Our target was a four helix bundle protein from Bacteroidota, possibly one domain of a larger chain: MLNLSHKKLIAWQRAIEFLPVLYQLAEKLPNEERYNLVSQMKRAGLSVSNNLAEGSSRKSKLEKNRFFEIACSSLVEIDNCIEASLILKFLSKNDINNAETKLEEMFKLISGLIASNNK

Our starting binder was a nanobody of 125 residues: QVQLVESGGGVVQPGRSLRLSCAASGSVSNIILMGWYRQAPGKQRELVASIFSINGYTNYADSVKGRFTISRDNSKNTMYLQMNSLKPEDTAVYYCYALEEEDDDEGEMEVTLYWGQGTQVTVSS

Predicted complex (target, then binder):
């Protein structure tokens, strides 16, 4: 594994630490959701860290923010998948408490990165 | 494939210490993150501590900061959790986990999450 600068980024570390939480939630979904909500949640989870890494490697702040905005969109997608899972009663409110807290923290961190580049 | 084997759980009195171990075997070269979760009866599994393999950065749950220390011996592919000043609230099954990352042929990140079987820690007078 390369020791690249994005691995020092707090937002990237939180996105990686979130993956075990997200994968555990996905395991609670019924088998018929394997190619639907499960796939979408896992893909969106990986997209957060991938886009943070991609953005951090870019030189211009405009290019950085293109990728950081995709990372934020991926967080919104995860939140929507969790909301759908609650509505369909695949998950309960008790199942998602840790995930909600971590999603909120990541959204604030990435939004802060975007804001700092706009200055 | 990665296999994780936990050890070191047990019954102790409040204020005492325990050290948990998690030995990783198999294809361990691509592990990027290891850590501990715990699950108390009737509660959700919660993060306790994590350690990044390449840079050694650690993270702790607020409830264990200052009392627990995570460390890793890369030569043995073994992770440790030193648990000091144990409280009854620390009673749980402790699960080791590891996150393996590989790039596919297109350079996209693929991840696999591994869990250990769990080890019981009971803190009671």
């Amino acid at each position: 594994m390369l020791n690249l600068s994005h691995k020092k980024l707090i937002a990237w570390q939180r996105a990686i630490e979130f993956l075990p939480v997200l994968y555990q939630l996905a395991e609670k979904l019924p088998n018929e959701e394997r190619y639907n909500l499960v796939s979408q949640m896992k893909r969106a989870g990986l997209s957060v860290s991938n886009n943070l890494a991609e953005g951090s490697s870019r030189k211009s702040k405009l290019e950085k923010n293109r990728f950081f905005e995709i990372a934020c969109s991926s967080l919104v997608e995860i939140d929507n998948c969790i909301e759908a899972s609650l509505i369909l009663k695949f998950l309960s409110k008790n199942d998602i408490n840790n995930a909600e807290t971590k999603l909120e923290e990541m959204f604030k961190l990435i939004s802060g990165l975007i804001a700092s580049n706009n200055k | 494939q990665v296999q994780l084997v936990e050890s070191g759980g047990g019954v102790v009195q409040p204020g005492r210490s325990l050290r948990l171990s998690c030995a990783a075997s198999g294809s361990v070269s691509n592990i990027i993150l290891m850590g501990w979760y715990r699950q108390a009866p009737g509660k959700q599994r919660e993060l306790v501590a994590s350690i990044f393999s390449i840079n050694g950065y650690t993270n702790y749950a607020d409830s264990v900061k200052g009392r627990f220390t995570i460390s890793r011996d890369n030569s043995k592919n073994t992770m440790y959790l030193q648990m000091n000043s144990l409280k009854p609230e620390d009673t749980a099954v402790y699960y080791c986990y590891a996150l393996e990352e590989e790039d596919d042929d297109e350079g996209e990140m693929e991840v696999t999450l591994y869990w250990g079987q769990g080890t019981q820690v009971t803190v009671s007078s």

The site was largely helical. Target Trp12, Ile16, Leu19, Pro20 and Tyr23 offered nonpolar surface, interspersed with polar Gln13, Glu17 and Gln24. The nanobody met it with all three CDR loops and several framework residues. Every structure and binding outcome you will meet here came from computer prediction, not experiment.

Each trial was compared with the parent sequence, meaning the best design up to that point. Mutations are always in the binder, numbered sequentially rather than by an antibody scheme.

## Trial 1: CDR1 and CDR3

We began with I32Y+L99Y, which was predicted to reduce affinity sharply. Binder Ile32 had rested against target Met1 and Ile16, and binder Leu99 against target Leu19. With tyrosines there, the nanobody had no reliable placement. The larger rings may have crowded these nonpolar contacts, though we could not separate their effects.

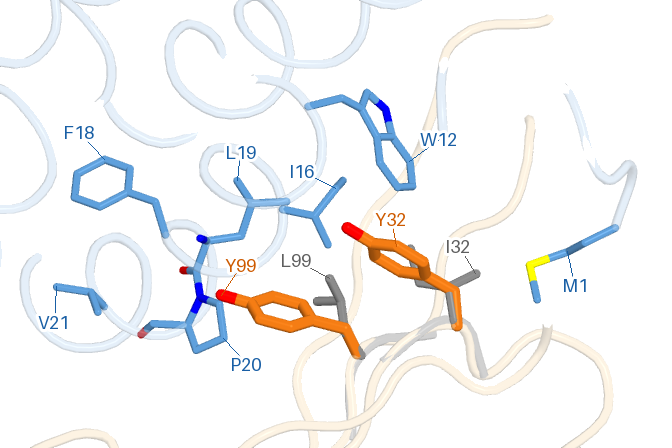
I32Y+L99Y overlaid on the parent's pose near target Met1, Ile16 and Leu19, with old side chains gray, new ones orange and target residues blue. The close-ups each come from a single predicted structure, whose polar contacts are dashed; the discussion ignores those that don't recur across predictions.

## Trial 2: positions 54 and 99

With I54N+L99P, modelled binding was severely impaired. Binder Ile54, in CDR2, had lain against target Met1 and Asn3, and the variant could not be docked convincingly. Both mutations gave up branched hydrophobic side chains, and proline might also have distorted the base of CDR3. The parent sequence stayed.

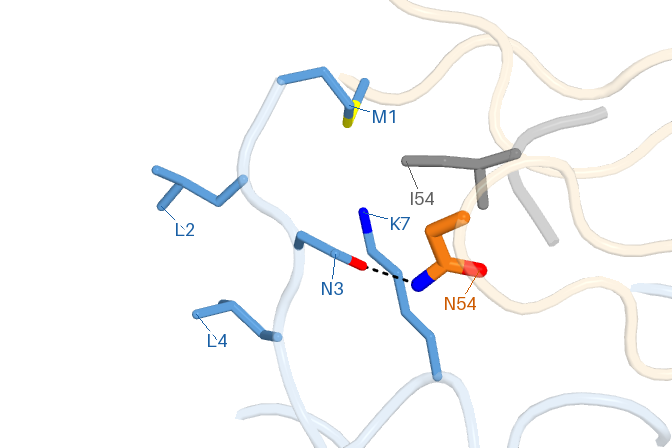
I54N beside target Met1, Asn3 and Lys7.

## Trial 3: neighbours in CDR3

Set against the parent sequence, E110D+V111A was predicted to bind better, and we carried it forward. Binder Glu110 had no consistent partner, while Asp110 grazed target Leu46. Binder Val111 had pressed against target Leu19, Tyr23 and Leu46, but alanine only brushed the last two.

Elsewhere, binder Ser50 lost its hydrogen bond to target Glu17, and binder Tyr37 and Gln44 lost packing against target Val21 and Asp95, respectively. These thinner contacts did not explain the gain.

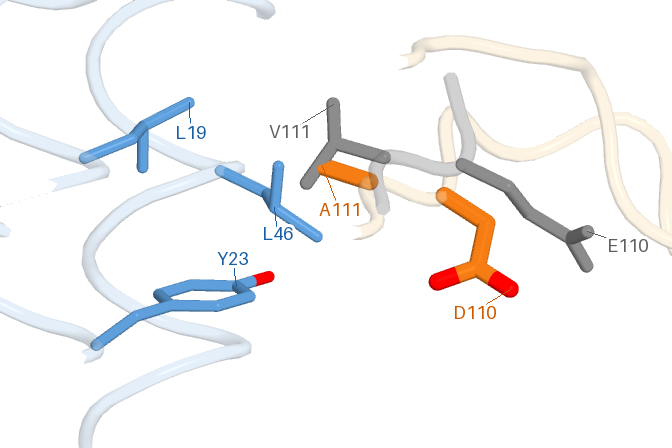
E110D+V111A near target Leu19, Tyr23 and Leu46.

## Trial 4: position 109

M109P improved predicted target engagement and joined the parent sequence. Binder Met109 had only skimmed target Leu46 and Asn50, whereas the proline settled against Asn50. Because proline restricts the backbone, it may have steadied the long CDR3 loop in a useful shape.

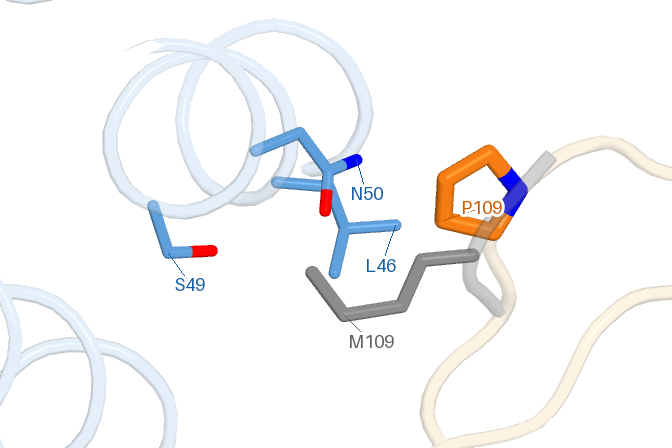
M109P with target Leu46, Ser49 and Asn50.

## Trial 5: CDR2 and CDR3

F52L+I54L+N59P+E101P greatly destabilized the modelled complex, and we set it aside. Binder Phe52 had spanned target Trp12, Gln13, Ile16 and Glu17, while binder Ile54 by then lay against target Asn3 and Lys7. Binder Asn59 and Glu101 had made only glancing contacts. No dependable arrangement emerged for the variant. Losing the broad aromatic face was one plausible cause, and backbone strain from the prolines another.

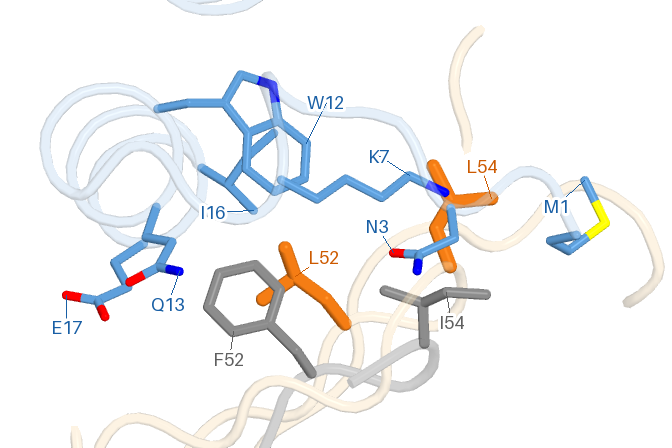
F52L and I54L near target Asn3, Lys7, Trp12, Gln13, Ile16 and Glu17.

## Trial 6: around CDR2, plus position 113

According to the prediction, F52W+S53R+N59I+L113V made the binder much worse at holding the target. Its placement became uncertain, so we had only the old contacts to reason from. Tryptophan may have overfilled the space of binder Phe52, while valine shortened binder Leu113, which had covered target Pro20 and Tyr23. Binder Ser53 and Asn59, lightly touching target Met1 and Glu17 respectively, also changed character. No single mutation could be blamed.

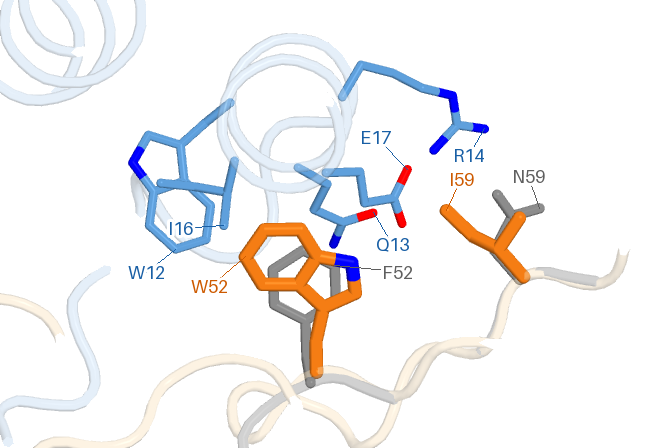
F52W and N59I superimposed on the parent's pose, near target Trp12, Gln13, Ile16 and Glu17.

## Trial 7: positions 50 and 113

S50R+L113A was expected to lower affinity steeply. Binder Ser50 sat at the edge of target Glu17, so you might imagine arginine forming a salt bridge, but no trustworthy complex appeared. Arginine may have been too long, or alanine too small to replace binder Leu113 over target Pro20 and Tyr23.

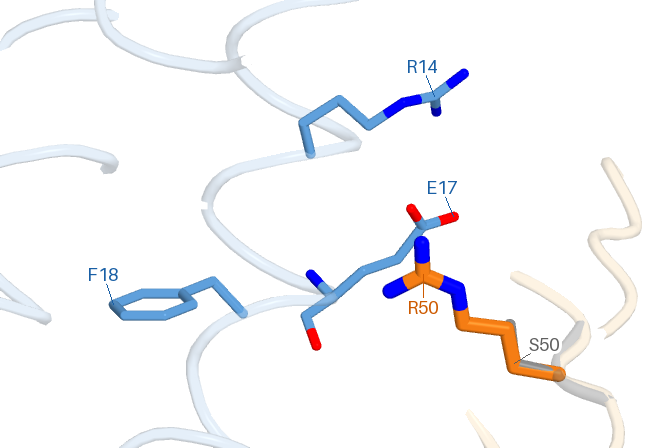
S50R overlaid on the parent's pose beside target Arg14, Glu17 and Phe18.

## Trial 8: position 32

Predicted binding was badly impaired by I32F. Where binder Ile32 had fitted against target Met1 and Ile16, phenylalanine left no credible docking. Both side chains are hydrophobic, so this lone mutation suggested that shape mattered, consistent with the tyrosine variant earlier.

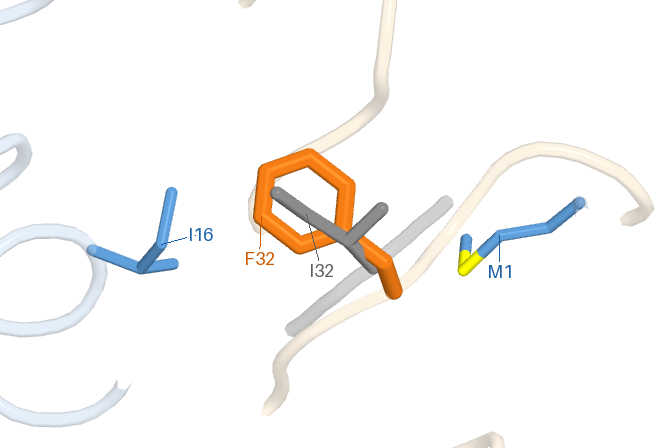
I32F next to target Met1 and Ile16.

## Trial 9: position 99

The L99F variant was judged a far weaker binder than the parent sequence in the prediction. Binder Leu99 had met target Leu19, and the phenylalanine version had no well-defined position on the target. A rigid, flat ring probably could not fit where leucine had.

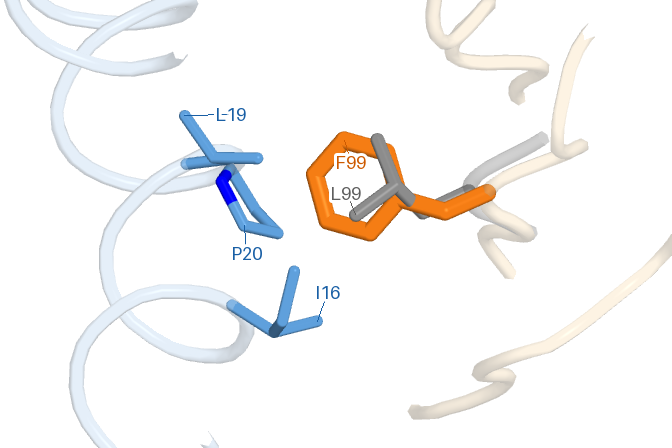
L99F placed on the parent's pose, with target Ile16, Leu19 and Pro20.

## Trial 10: positions 57 and 101

Y57S+E101Q strengthened computed engagement and became the parent sequence. Binder Tyr57 had leaned on target Gln13 and hydrogen-bonded to target Arg14, while serine merely grazed Gln13. Binder Gln101 kept the glutamate's light contacts with target Ile16, Leu46 and Ser49, without its charge.

Meanwhile, binder Asn59 gained packing and a hydrogen bond with target Glu17. Removing the nearby tyrosine may have let it settle, but neither mutation was tested alone.

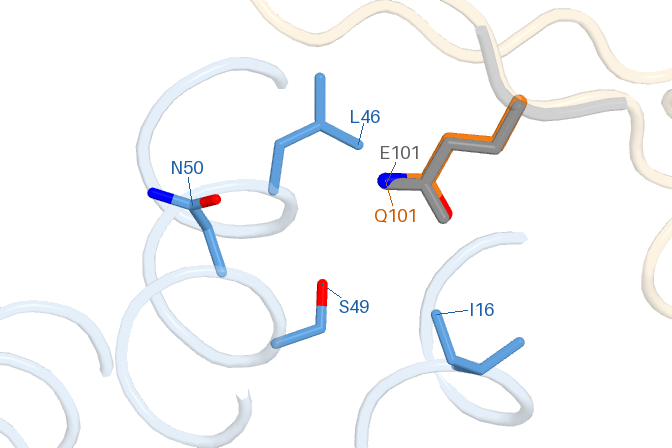
E101Q near target Ile16, Leu46, Ser49 and Asn50.

## Trial 11: CDR1 and CDR3 together

I32F+L33V+L99M+L113D was predicted to destabilize the complex severely, and we kept the parent sequence. No convincing binding mode remained, as with I32F alone. Valine also shortened binder Leu33, which had contacted target Ile16 and Glu17. Methionine reshaped the partner of target Leu19, and aspartate put a charge where binder Leu113 had covered target Pro20 and Tyr23. Their separate costs were unknown.

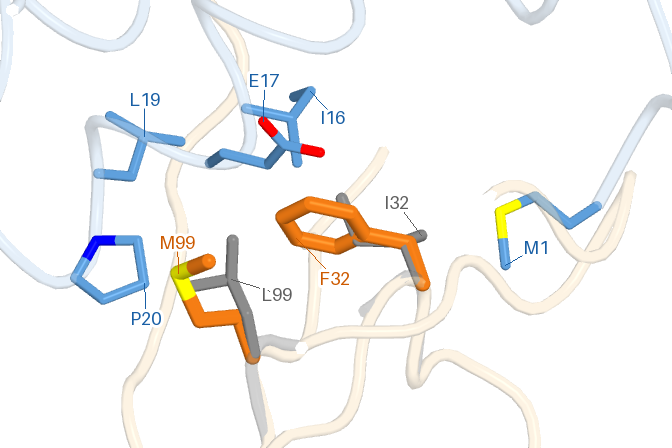
I32F and L99M superimposed on the parent's pose, near target Met1, Ile16 and Leu19.

## Trial 12: positions 53 and 112

In the prediction, S53T+T112E left the binder about as good at holding the target, and the parent sequence was retained. Binder Thr53 brushed target Met1 just as serine had, and position 112 had no lasting contact before or after. Both apparently lay at the margins of the interface.

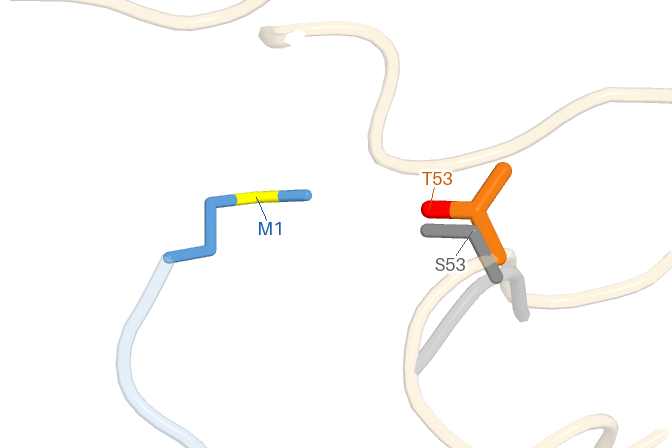
S53T beside target Met1.

## Trial 13: positions 99 and 111

L99V+A111S brought a large drop in predicted affinity. Binder Leu99 had reached target Leu19, and binder Ala111 by then nestled against target Tyr23. The variant could not be positioned reliably. Valine may have fallen short of its partner, or serine's hydroxyl may have suited the packing poorly.

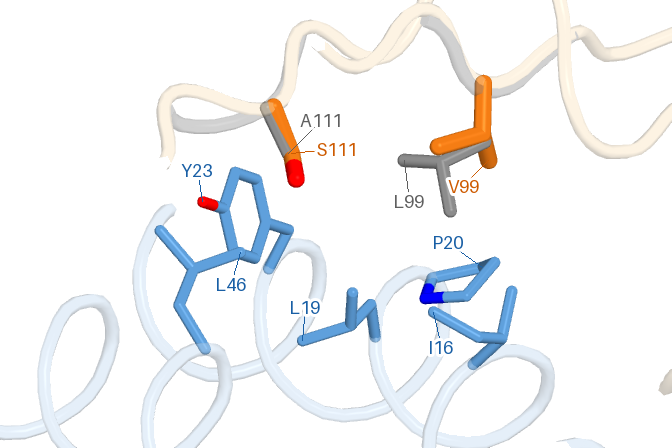
L99V+A111S overlaid on the parent's pose, near target Leu19, Tyr23 and Leu46.

## Trial 14: neighbouring pairs in CDR2 and CDR3

With S53T+I54G+E102T+D103R, modelled binding improved, and all these mutations entered the parent sequence. Binder position 53 gave up its faint contact with target Met1, and position 54 its packing against target Asn3. Positions 102 and 103 had no stable partner before or after, and binder Ala111 lost its packing on target Tyr23.

The contacts therefore did not account for the gain. Glycine's flexibility or a less acidic CDR3 might have helped.

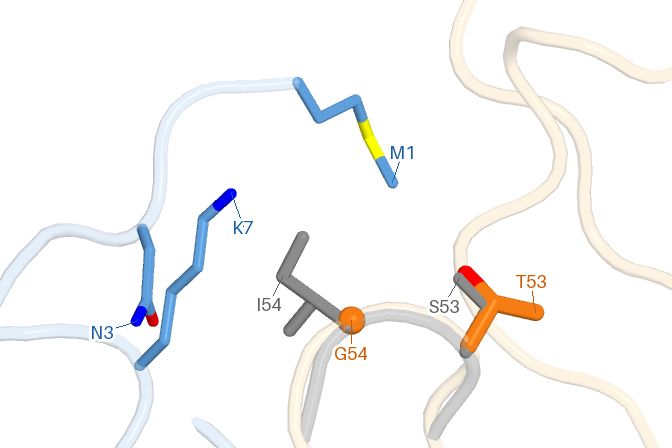
S53T and I54G near target Met1, Asn3 and Lys7.

## Trial 15: positions 50 and 99

Compared with the parent sequence, S50A+L99D was predicted to bind far worse, and we did not keep it. The complex no longer had a dependable geometry. Binder Ser50 had only skirted target Glu17, so the likelier cause was aspartate, which replaced leucine with a charge facing nonpolar target Leu19.

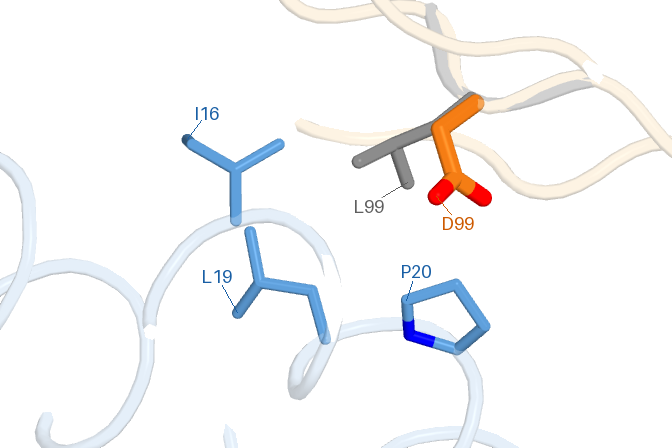
L99D placed on the parent's pose, with target Ile16, Leu19 and Pro20.

## The design and its target

The best design came from trial 14. It had a confidently modelled interface and was predicted to bind far better than the start, carrying S53T+I54G+Y57S+E101Q+E102T+D103R+M109P+E110D+V111A.

Its sequence was: QVQLVESGGGVVQPGRSLRLSCAASGSVSNIILMGWYRQAPGKQRELVASIFTGNGSTNYADSVKGRFTISRDNSKNTMYLQMNSLKPEDTAVYYCYALEQTRDDEGEPDATLYWGQGTQVTVSS

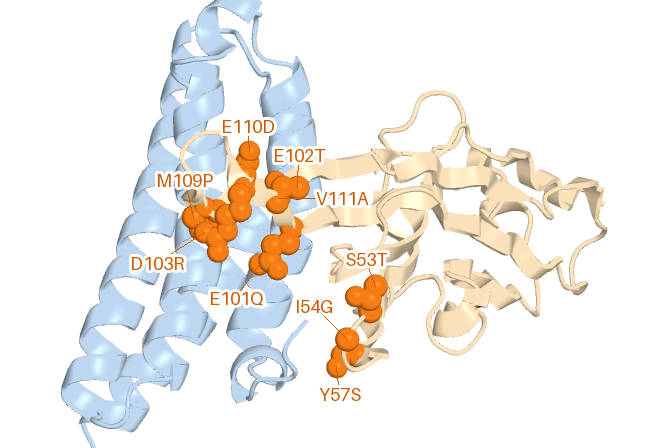
The whole final complex, with the target pale blue, the binder pale orange and side chains differing from the start as orange spheres.

So what did this target want? The predictions favored branched aliphatic side chains along its helix: binder Ile32 against target Met1 and Ile16, Leu33 against Ile16 and Glu17, Leu99 against Leu19, and Leu113 against Pro20 and Tyr23. Aromatics completed the surface, with binder Phe52 across target Trp12, Gln13, Ile16 and Glu17, Tyr97 on Pro20, and framework Tyr37 and Trp115 on Gln24. Amides supplied hydrogen bonds, from binder Asn59 to target Glu17 and from binder Gln44 to the backbone of target Asn94.

The predictions argued most directly against aromatic rings at binder positions 32 and 99. Every variant that altered Leu99, Phe52 or Leu113 also fared much worse, though usually with other mutations present. What they favored was keeping that core and adjusting the loops around it, with proline at 109 and, as parts of combinations, small residues at 54, 57 and 111 and fewer acidic residues in CDR3.